Researcher: The target is a bacterial ASCH domain-containing protein, with this sequence: MKKYPAISIVSPNGENIARGIKTIEVRSWKPTIDLNTDLVIVENEIFLRGLGQTDPNARAVAIVKIRNIREFTEDDIQAACASYWQEGYYSWELYDIRPLSTKPKVMAKRGIYEVSI

The starting design is an 80-residue minibinder: QSPVDAVTDAILEVFEADDVPQFSPEQLERIQNQAVDEVPSASPALKAKAKSNFPKIAAKHRKSKSREEFKAFLKKLLSQ

Predicted starting complex, target first:
Amino acid sequence: MKKYPAISIVSPNGENIARGIKTIEVRSWKPTIDLNTDLVIVENEIFLRGLGQTDPNARAVAIVKIRNIREFTEDDIQAACASYWQEGYYSWELYDIRPLSTKPKVMAKRGIYEVSI
Amino acid sequence: QSPVDAVTDAILEVFEADDVPQFSPEQLERIQNQAVDEVPSASPALKAKAKSNFPKIAAKHRKSKSREEFKAFLKKLLSQ
Repeated sequence: MKKYPAISIVSPNGENIARGIKTIEVRSWKPTIDLNTDLVIVENEIFLRGLGQTDPNARAVAIVKIRNIREFTEDDIQAACASYWQEGYYSWELYDIRPLSTKPKVMAKRGIYEVSI
Repeated sequence: QSPVDAVTDAILEVFEADDVPQFSPEQLERIQNQAVDEVPSASPALKAKAKSNFPKIAAKHRKSKSREEFKAFLKKLLSQ
């Protein structure tokens, strides 16, 4: 078992990352982890709205790295699998995408947290 | 907190999500409606009003120039 930073993504965009369709993650904040380090993508069904809300039935679907963080632009919509562009968001460019076929069960949380897989 | 204020806050939290541009319109509707359903002080009529007005709420969000403009719209809509 190894410890990784993790981020939660509402279905189906975690699987879209694992399949290589989604190569940009869009957030209103910049990640606190270093670029070019392993990040686990956790997919959950339930949008985690409240502070401290968790989902114990989520699955780790991929390990990725972040190459670059820049402003989200309209040109990013397709690669992000986004529905629209909005000012105030950042594009996290993903690379070294490694699907996890076993999809281990994890507890999904808000923000960047730690998982052991 | 009034039921209208509680539903307004629940909707604001959905539309202020850090990843909201990545929701499909169908996901955004389901997520908003779930958030509305989770407001314990809201009557069934208030919940139904929020849900049936999702298209108007979503359109207003895209057109609003500030959080306060959108919040005022929600309060007015839900109070009618």

Modeller: All structures and binding outcomes here are computed predictions, and none has been measured.

Researcher: The first round changes the binder's phenylalanine 23 to methionine, in the loop after its first helix. What happens?

Modeller: The variant is predicted to bind much more weakly, so the starting design remains the incumbent. Phe23 packs against the target's Val10 and Phe47. Methionine keeps Phe47 and a backbone hydrogen bond to the target's Ser83 but loses Val10, while the binder's Pro21 loses the target's Phe72. A flexible chain may anchor this loop poorly.

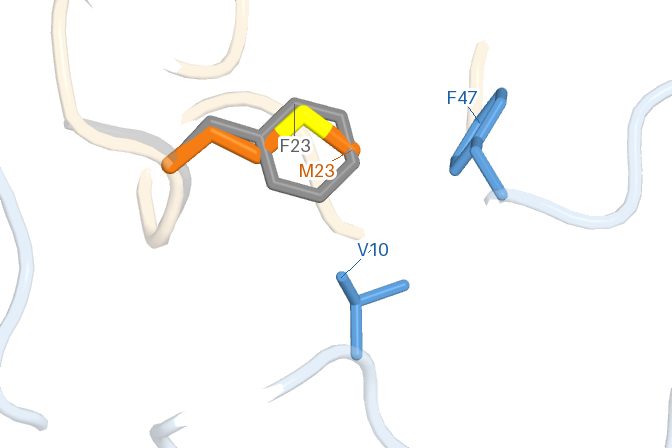
Phenylalanine 23 to methionine beside the target's Val10 and Phe47, with the old side chain gray, the new one orange and target residues blue. Only one of the repeated predictions is pictured each time, with dashes for its possible hydrogen bonds; only those that persist from model to model count as bonds in the text.

Researcher: What about aspartate 18 to phenylalanine, in the same loop?

Modeller: Predicted binding is far weaker. Asp18 forms a salt bridge with the target's Arg27, hydrogen-bonds to and packs against its Trp29, and pairs backbones with its Ser28. The variant has no reliable placement on the target, so I can only infer that a bulky, nonpolar ring is unsuited to this polar site.

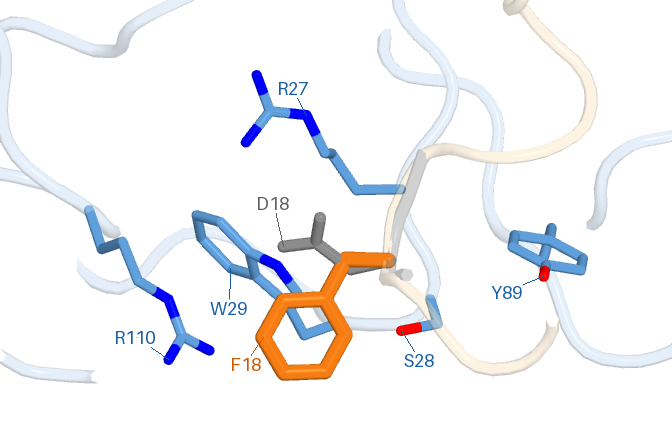
Aspartate 18 to phenylalanine, with the target's Arg27, Ser28 and Trp29.

Researcher: And histidine 61 to asparagine, in the third helix?

Modeller: This one is predicted to bind more weakly. His61 only grazes the target's Tyr84 and Gln86, and asparagine makes no lasting contact. The binder's Glu13 also stops packing on the target's Arg49, but these small changes offer no clear explanation.

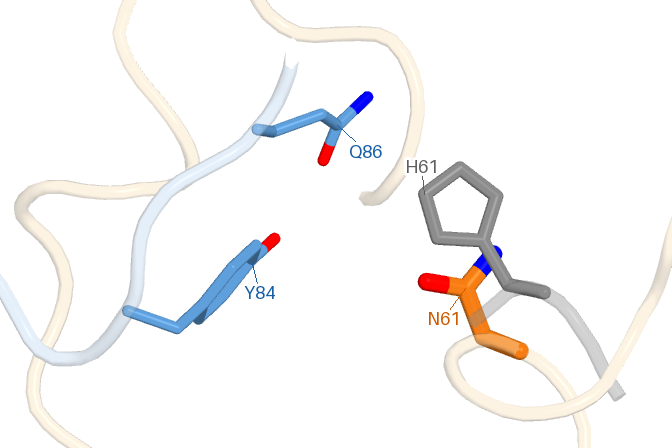
Histidine 61 to asparagine, with the target's Tyr84 and Gln86.

Researcher: How does phenylalanine 23 to leucine fare?

Modeller: It is predicted to bind about as tightly as the incumbent, which stays. Like methionine, leucine keeps the target's Phe47 and Ser83 and loses Val10, and the binder's Pro21 again loses Phe72. Those losses therefore cannot alone explain methionine's result. Leucine's branched, less flexible shape may be the better substitute for the ring.

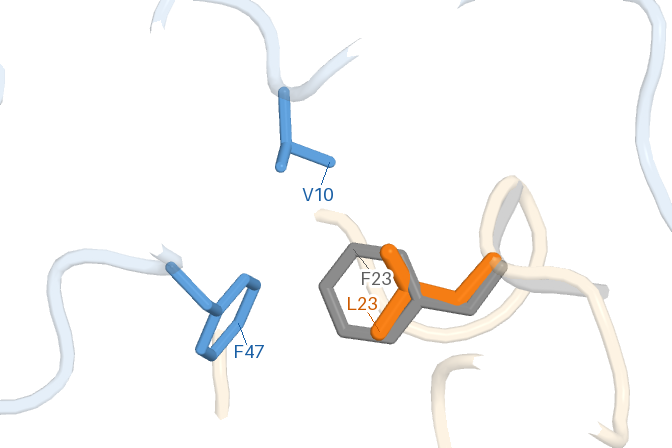
Phenylalanine 23 to leucine, with the target's Val10 and Phe47.

Researcher: What does proline 21 to aspartate do in that loop?

Modeller: The design is predicted to bind much more weakly. Pro21 nestles among the target's Phe72, Tyr84 and Tyr89 and pairs backbones with its Ser83. With aspartate, the position of the binder becomes uncertain. Burying a charge among aromatic rings is probably costly, since it sheds water without gaining a partner.

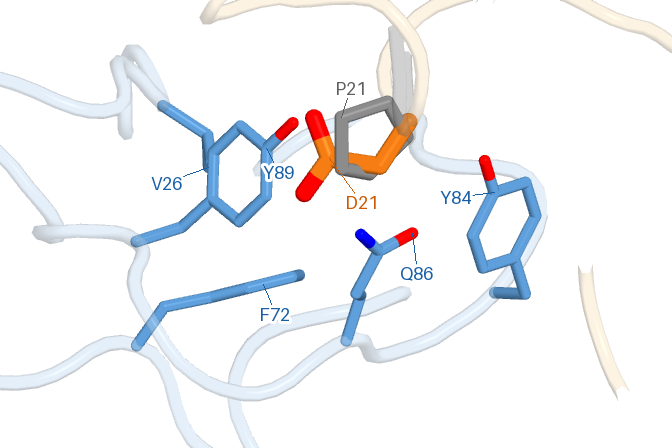
Proline 21 to aspartate, laid onto the earlier design's pose, with the target's Phe72, Tyr84 and Tyr89.

Researcher: And proline 25 to asparagine, in the second helix?

Modeller: Weaker binding is predicted. Both residues merely brush the target's Ser83, but the binder's Pro21 loses its packing against the target's Tyr84. Proline's rigidity at the start of this helix may help position the preceding loop.

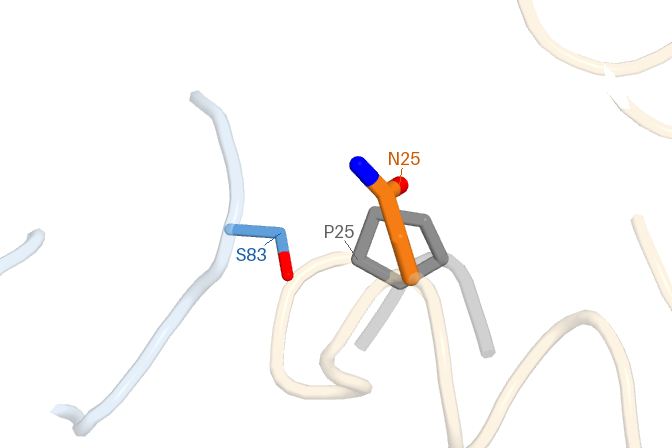
Proline 25 to asparagine, with the target's Ser83.

Researcher: What comes of proline 21 to valine?

Modeller: The variant is predicted to bind more tightly and becomes the incumbent. Valine retains proline's contacts with the target's Phe72, Tyr84, Tyr89 and Ser83, and also reaches its Val26. A compact, branched hydrophobic group seems to fill this pocket more completely.

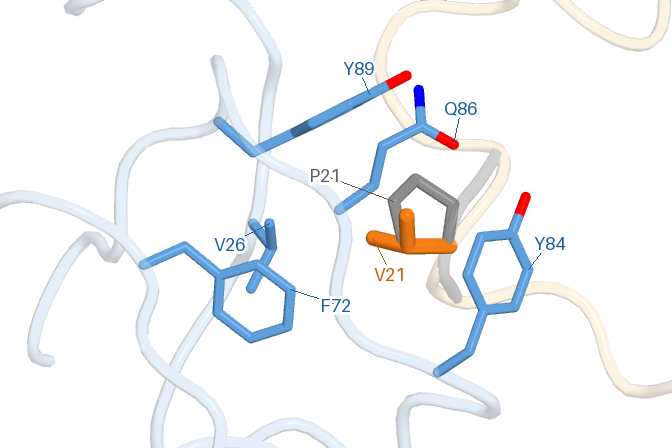
Proline 21 to valine, with the target's Val26, Phe72, Tyr84 and Tyr89.

Researcher: From there, what about valine 21 to tryptophan?

Modeller: Predicted binding falls sharply. No dependable bound arrangement emerges, so there are no new contacts to compare. The likeliest reading is that tryptophan's double ring is too large for the pocket that holds valine.

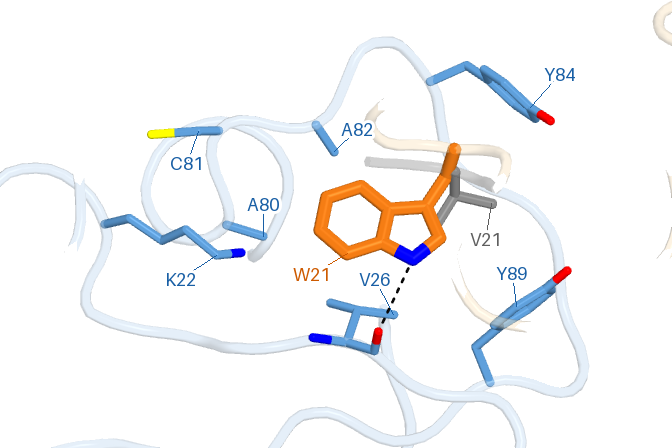
Valine 21 to tryptophan, with the target's Val26, Ala82, Tyr84 and Tyr89.

Researcher: How about the neighbouring position, glutamine 22 to lysine?

Modeller: That design is predicted to bind far more weakly. The binder's Gln22 hydrogen-bonds to the target's Lys22, Glu25 and Val26 backbone, packs on its Val26 and Ala82, and bonds through its own backbone to the target's Asn13. The variant cannot be placed with confidence. An amide both donates and accepts hydrogen bonds, whereas lysine's side chain only donates and may be repelled by the target's Lys22.

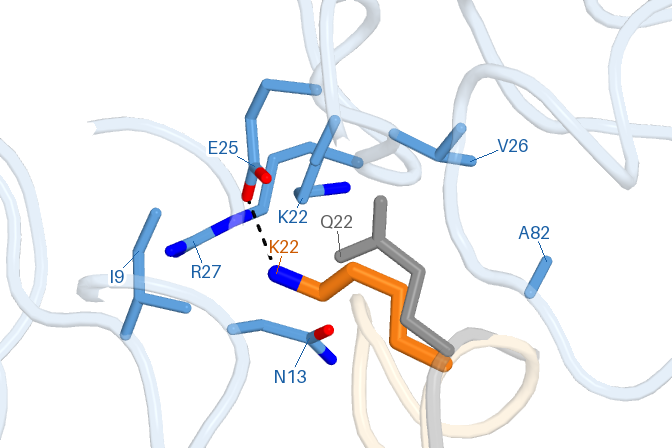
Glutamine 22 to lysine, with the target's Asn13, Lys22, Glu25 and Val26.

Researcher: What of arginine 62 to methionine, in the third helix?

Modeller: Predicted binding is essentially unchanged, and the replacement is not kept. Arg62 rests against the target's Tyr84, while methionine has no steady partner. Elsewhere, the binder's Arg30 and Gln34 gain hydrogen bonds to the backbone of the target's Glu45 and Phe47, respectively, which may offset the loss.

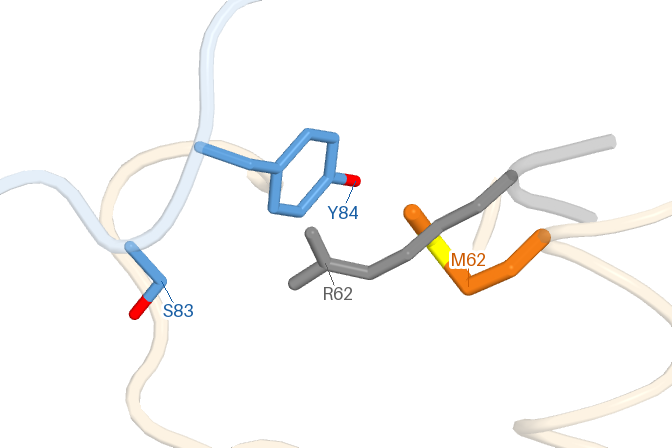
Arginine 62 to methionine, with the target's Ser83 and Tyr84.

Researcher: And aspartate 18 to histidine?

Modeller: It is predicted to bind more weakly than the incumbent. Histidine keeps the backbone pairing with the target's Ser28 and the packing on Trp29, and adds a hydrogen bond to Ser28. However, the salt bridge to Arg27 and the hydrogen bond to Trp29 are gone. Taken with phenylalanine, this suggests that polarity preserves part of the fit, but a small acid suits it best.

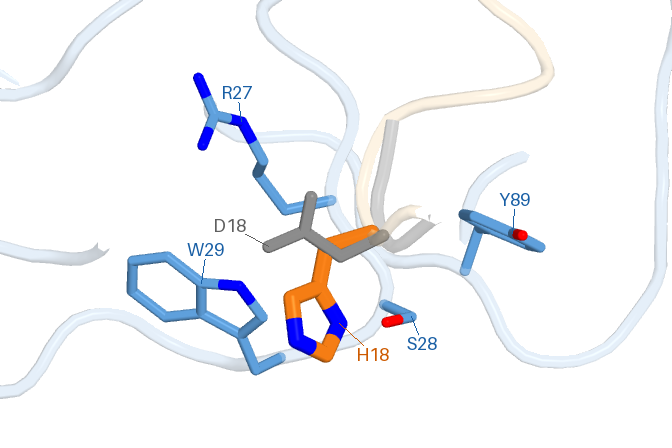
Aspartate 18 to histidine, with the target's Arg27, Ser28 and Trp29.

Researcher: What happens with valine 21 to phenylalanine?

Modeller: Much weaker binding is predicted. The ring still touches the target's aromatic residues, but trades its Val26 for Gln86. Despite some gains elsewhere, the binder's Ala17, Asp18 and Asp19 lose contacts with the target's Tyr89, Ser28 and Arg27, respectively. An oversized side chain appears to lever the loop out of place.

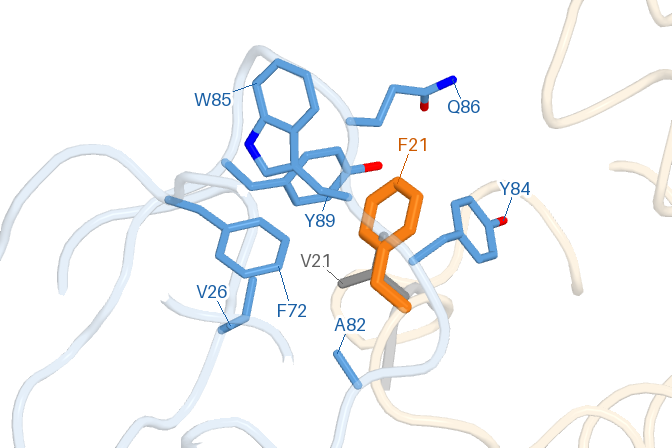
Valine 21 to phenylalanine, with the target's Val26, Phe72, Tyr84, Gln86 and Tyr89.

Researcher: How does glutamate 38 to leucine do, in the second helix?

Modeller: It is predicted to bind about equally well, so the incumbent stands. Glu38's salt bridge to the target's Arg49 disappears, leucine finds no stable contact, and other contacts shift in both directions. The bridge seems dispensable, perhaps because the binder's Glu13 also pairs with that arginine.

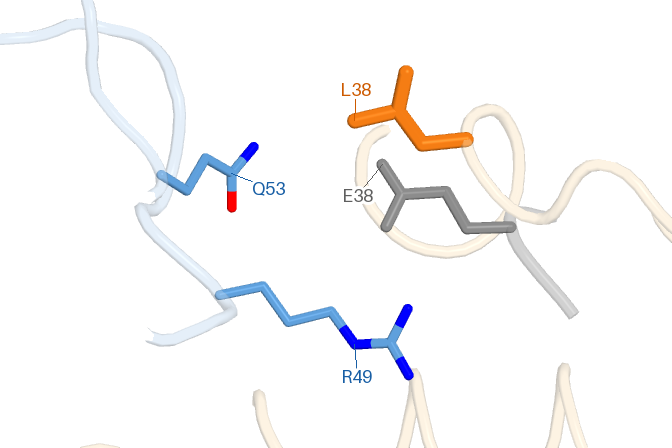
Glutamate 38 to leucine, with the target's Arg49 and Gln53.

Researcher: And isoleucine 31 to phenylalanine, in the same helix?

Modeller: This design is predicted to bind more tightly, and it takes over as the incumbent, with Val21 retained. Ile31 packs on the target's Phe47, and phenylalanine extends that contact to its Val10 and Ile46. The binder's Val14 gains packing on Phe47, its Phe23 packs on Val10, and its Gln34 hydrogen-bonds to Phe47's backbone. The larger ring plausibly completes a hydrophobic cluster.

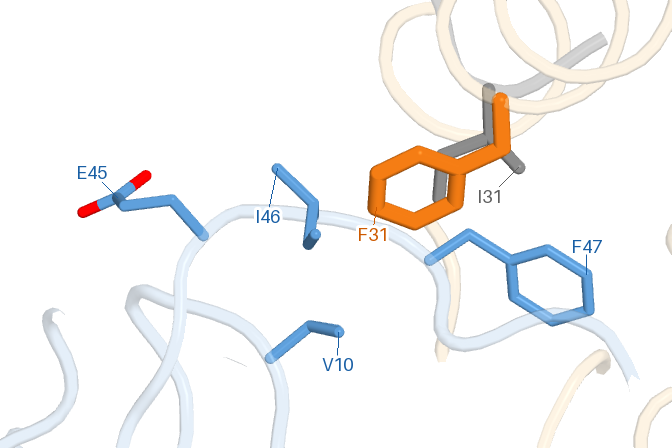
Isoleucine 31 to phenylalanine, with the target's Val10, Ile46 and Phe47.

Researcher: What about valine 21 to glycine?

Modeller: The variant is predicted to bind more weakly. The backbone pairing with the target's Ser83 survives, but all packing on its Val26, Phe72, Tyr84 and Tyr89 is lost. An empty pocket and a floppier loop are the likely costs.

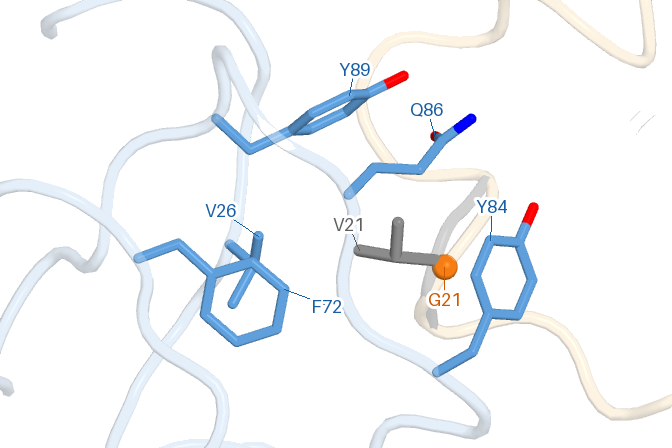
Valine 21 to glycine, with the target's Val26, Phe72, Tyr84 and Tyr89.

Researcher: And alanine 35 to glycine, in the second helix?

Modeller: There is no real change in predicted binding, so alanine stays. Its methyl group packs on the target's Arg49, which glycine hardly reaches. The binder's Phe31 also loses the target's Ile46, and Gln34 loses its hydrogen bond, suggesting that these contacts individually matter little.

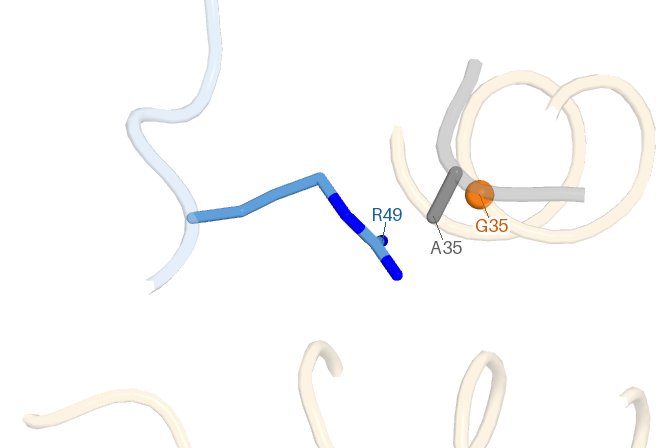
Alanine 35 to glycine, with the target's Arg49.

Researcher: What does glutamate 13 to glutamine do, in the first helix?

Modeller: It is predicted to bind about as tightly, and is not carried forward. Glutamine still packs on the target's Arg49, with a hydrogen bond replacing the salt bridge, but loses the bond to the target's Gly50 backbone. Among other shifts, the binder's Asp18 trades its bridge to the target's Arg27 for a hydrogen bond to Ser28, so that bridge alone may not explain the preference for aspartate.

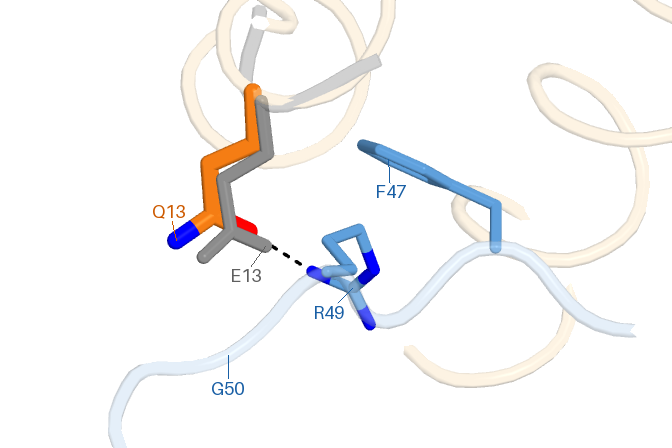
Glutamate 13 to glutamine, with the target's Phe47, Arg49 and Gly50.

Researcher: And glutamine 34 to isoleucine, in the second helix?

Modeller: Predicted binding stays level, and the incumbent holds. Gln34 hydrogen-bonds to the backbone of the target's Phe47, while isoleucine makes no persistent contact. That bond probably contributes little, as water can supply a similar one.

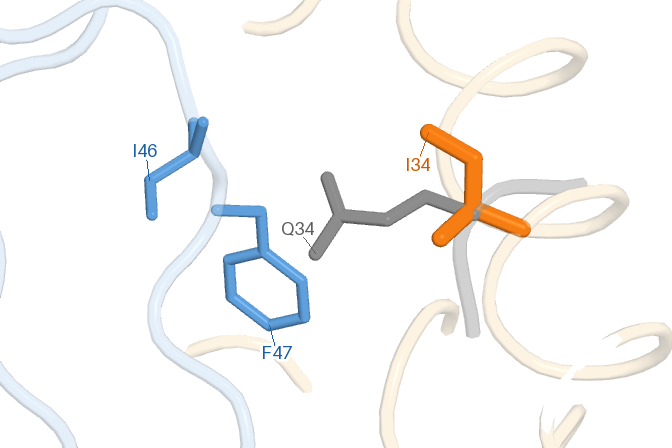
Glutamine 34 to isoleucine, with the target's Ile46 and Phe47.

Researcher: Which design comes out best overall?

Modeller: The one combining proline 21 to valine with isoleucine 31 to phenylalanine. It is predicted to bind much more tightly than the start, with a confidently modelled interface.

Its sequence is: QSPVDAVTDAILEVFEADDVVQFSPEQLERFQNQAVDEVPSASPALKAKAKSNFPKIAAKHRKSKSREEFKAFLKKLLSQ

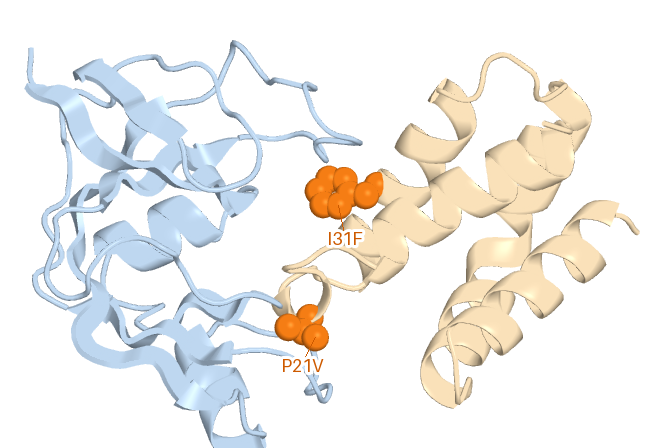
The whole final complex, with the target pale blue, the binder pale orange and the changed side chains, Val21 and Phe31, as orange spheres.

Researcher: What does this target want from a binder?

Modeller: The predictions favor a closely fitted loop backed by a hydrophobic helix face. Binder position 21 needs a compact hydrophobic side chain, with valine the best tried, for the pocket formed by the target's Val26, Phe72, Tyr84 and Tyr89. Position 31 benefits from phenylalanine against the target's Val10, Ile46 and Phe47, supported by phenylalanine or leucine at 23.

On the polar side, they favor aspartate at binder position 18, beside the target's Arg27 and Trp29, and glutamine at 22 for its hydrogen-bond network. The binder's Pro25 and His61 are worth keeping despite their light contact, while positions 13, 34, 35, 38 and 62 each tolerate the one replacement tried. The choices to avoid are an acid, an aromatic ring or glycine at 21, phenylalanine or histidine at 18, lysine at 22 and methionine at 23.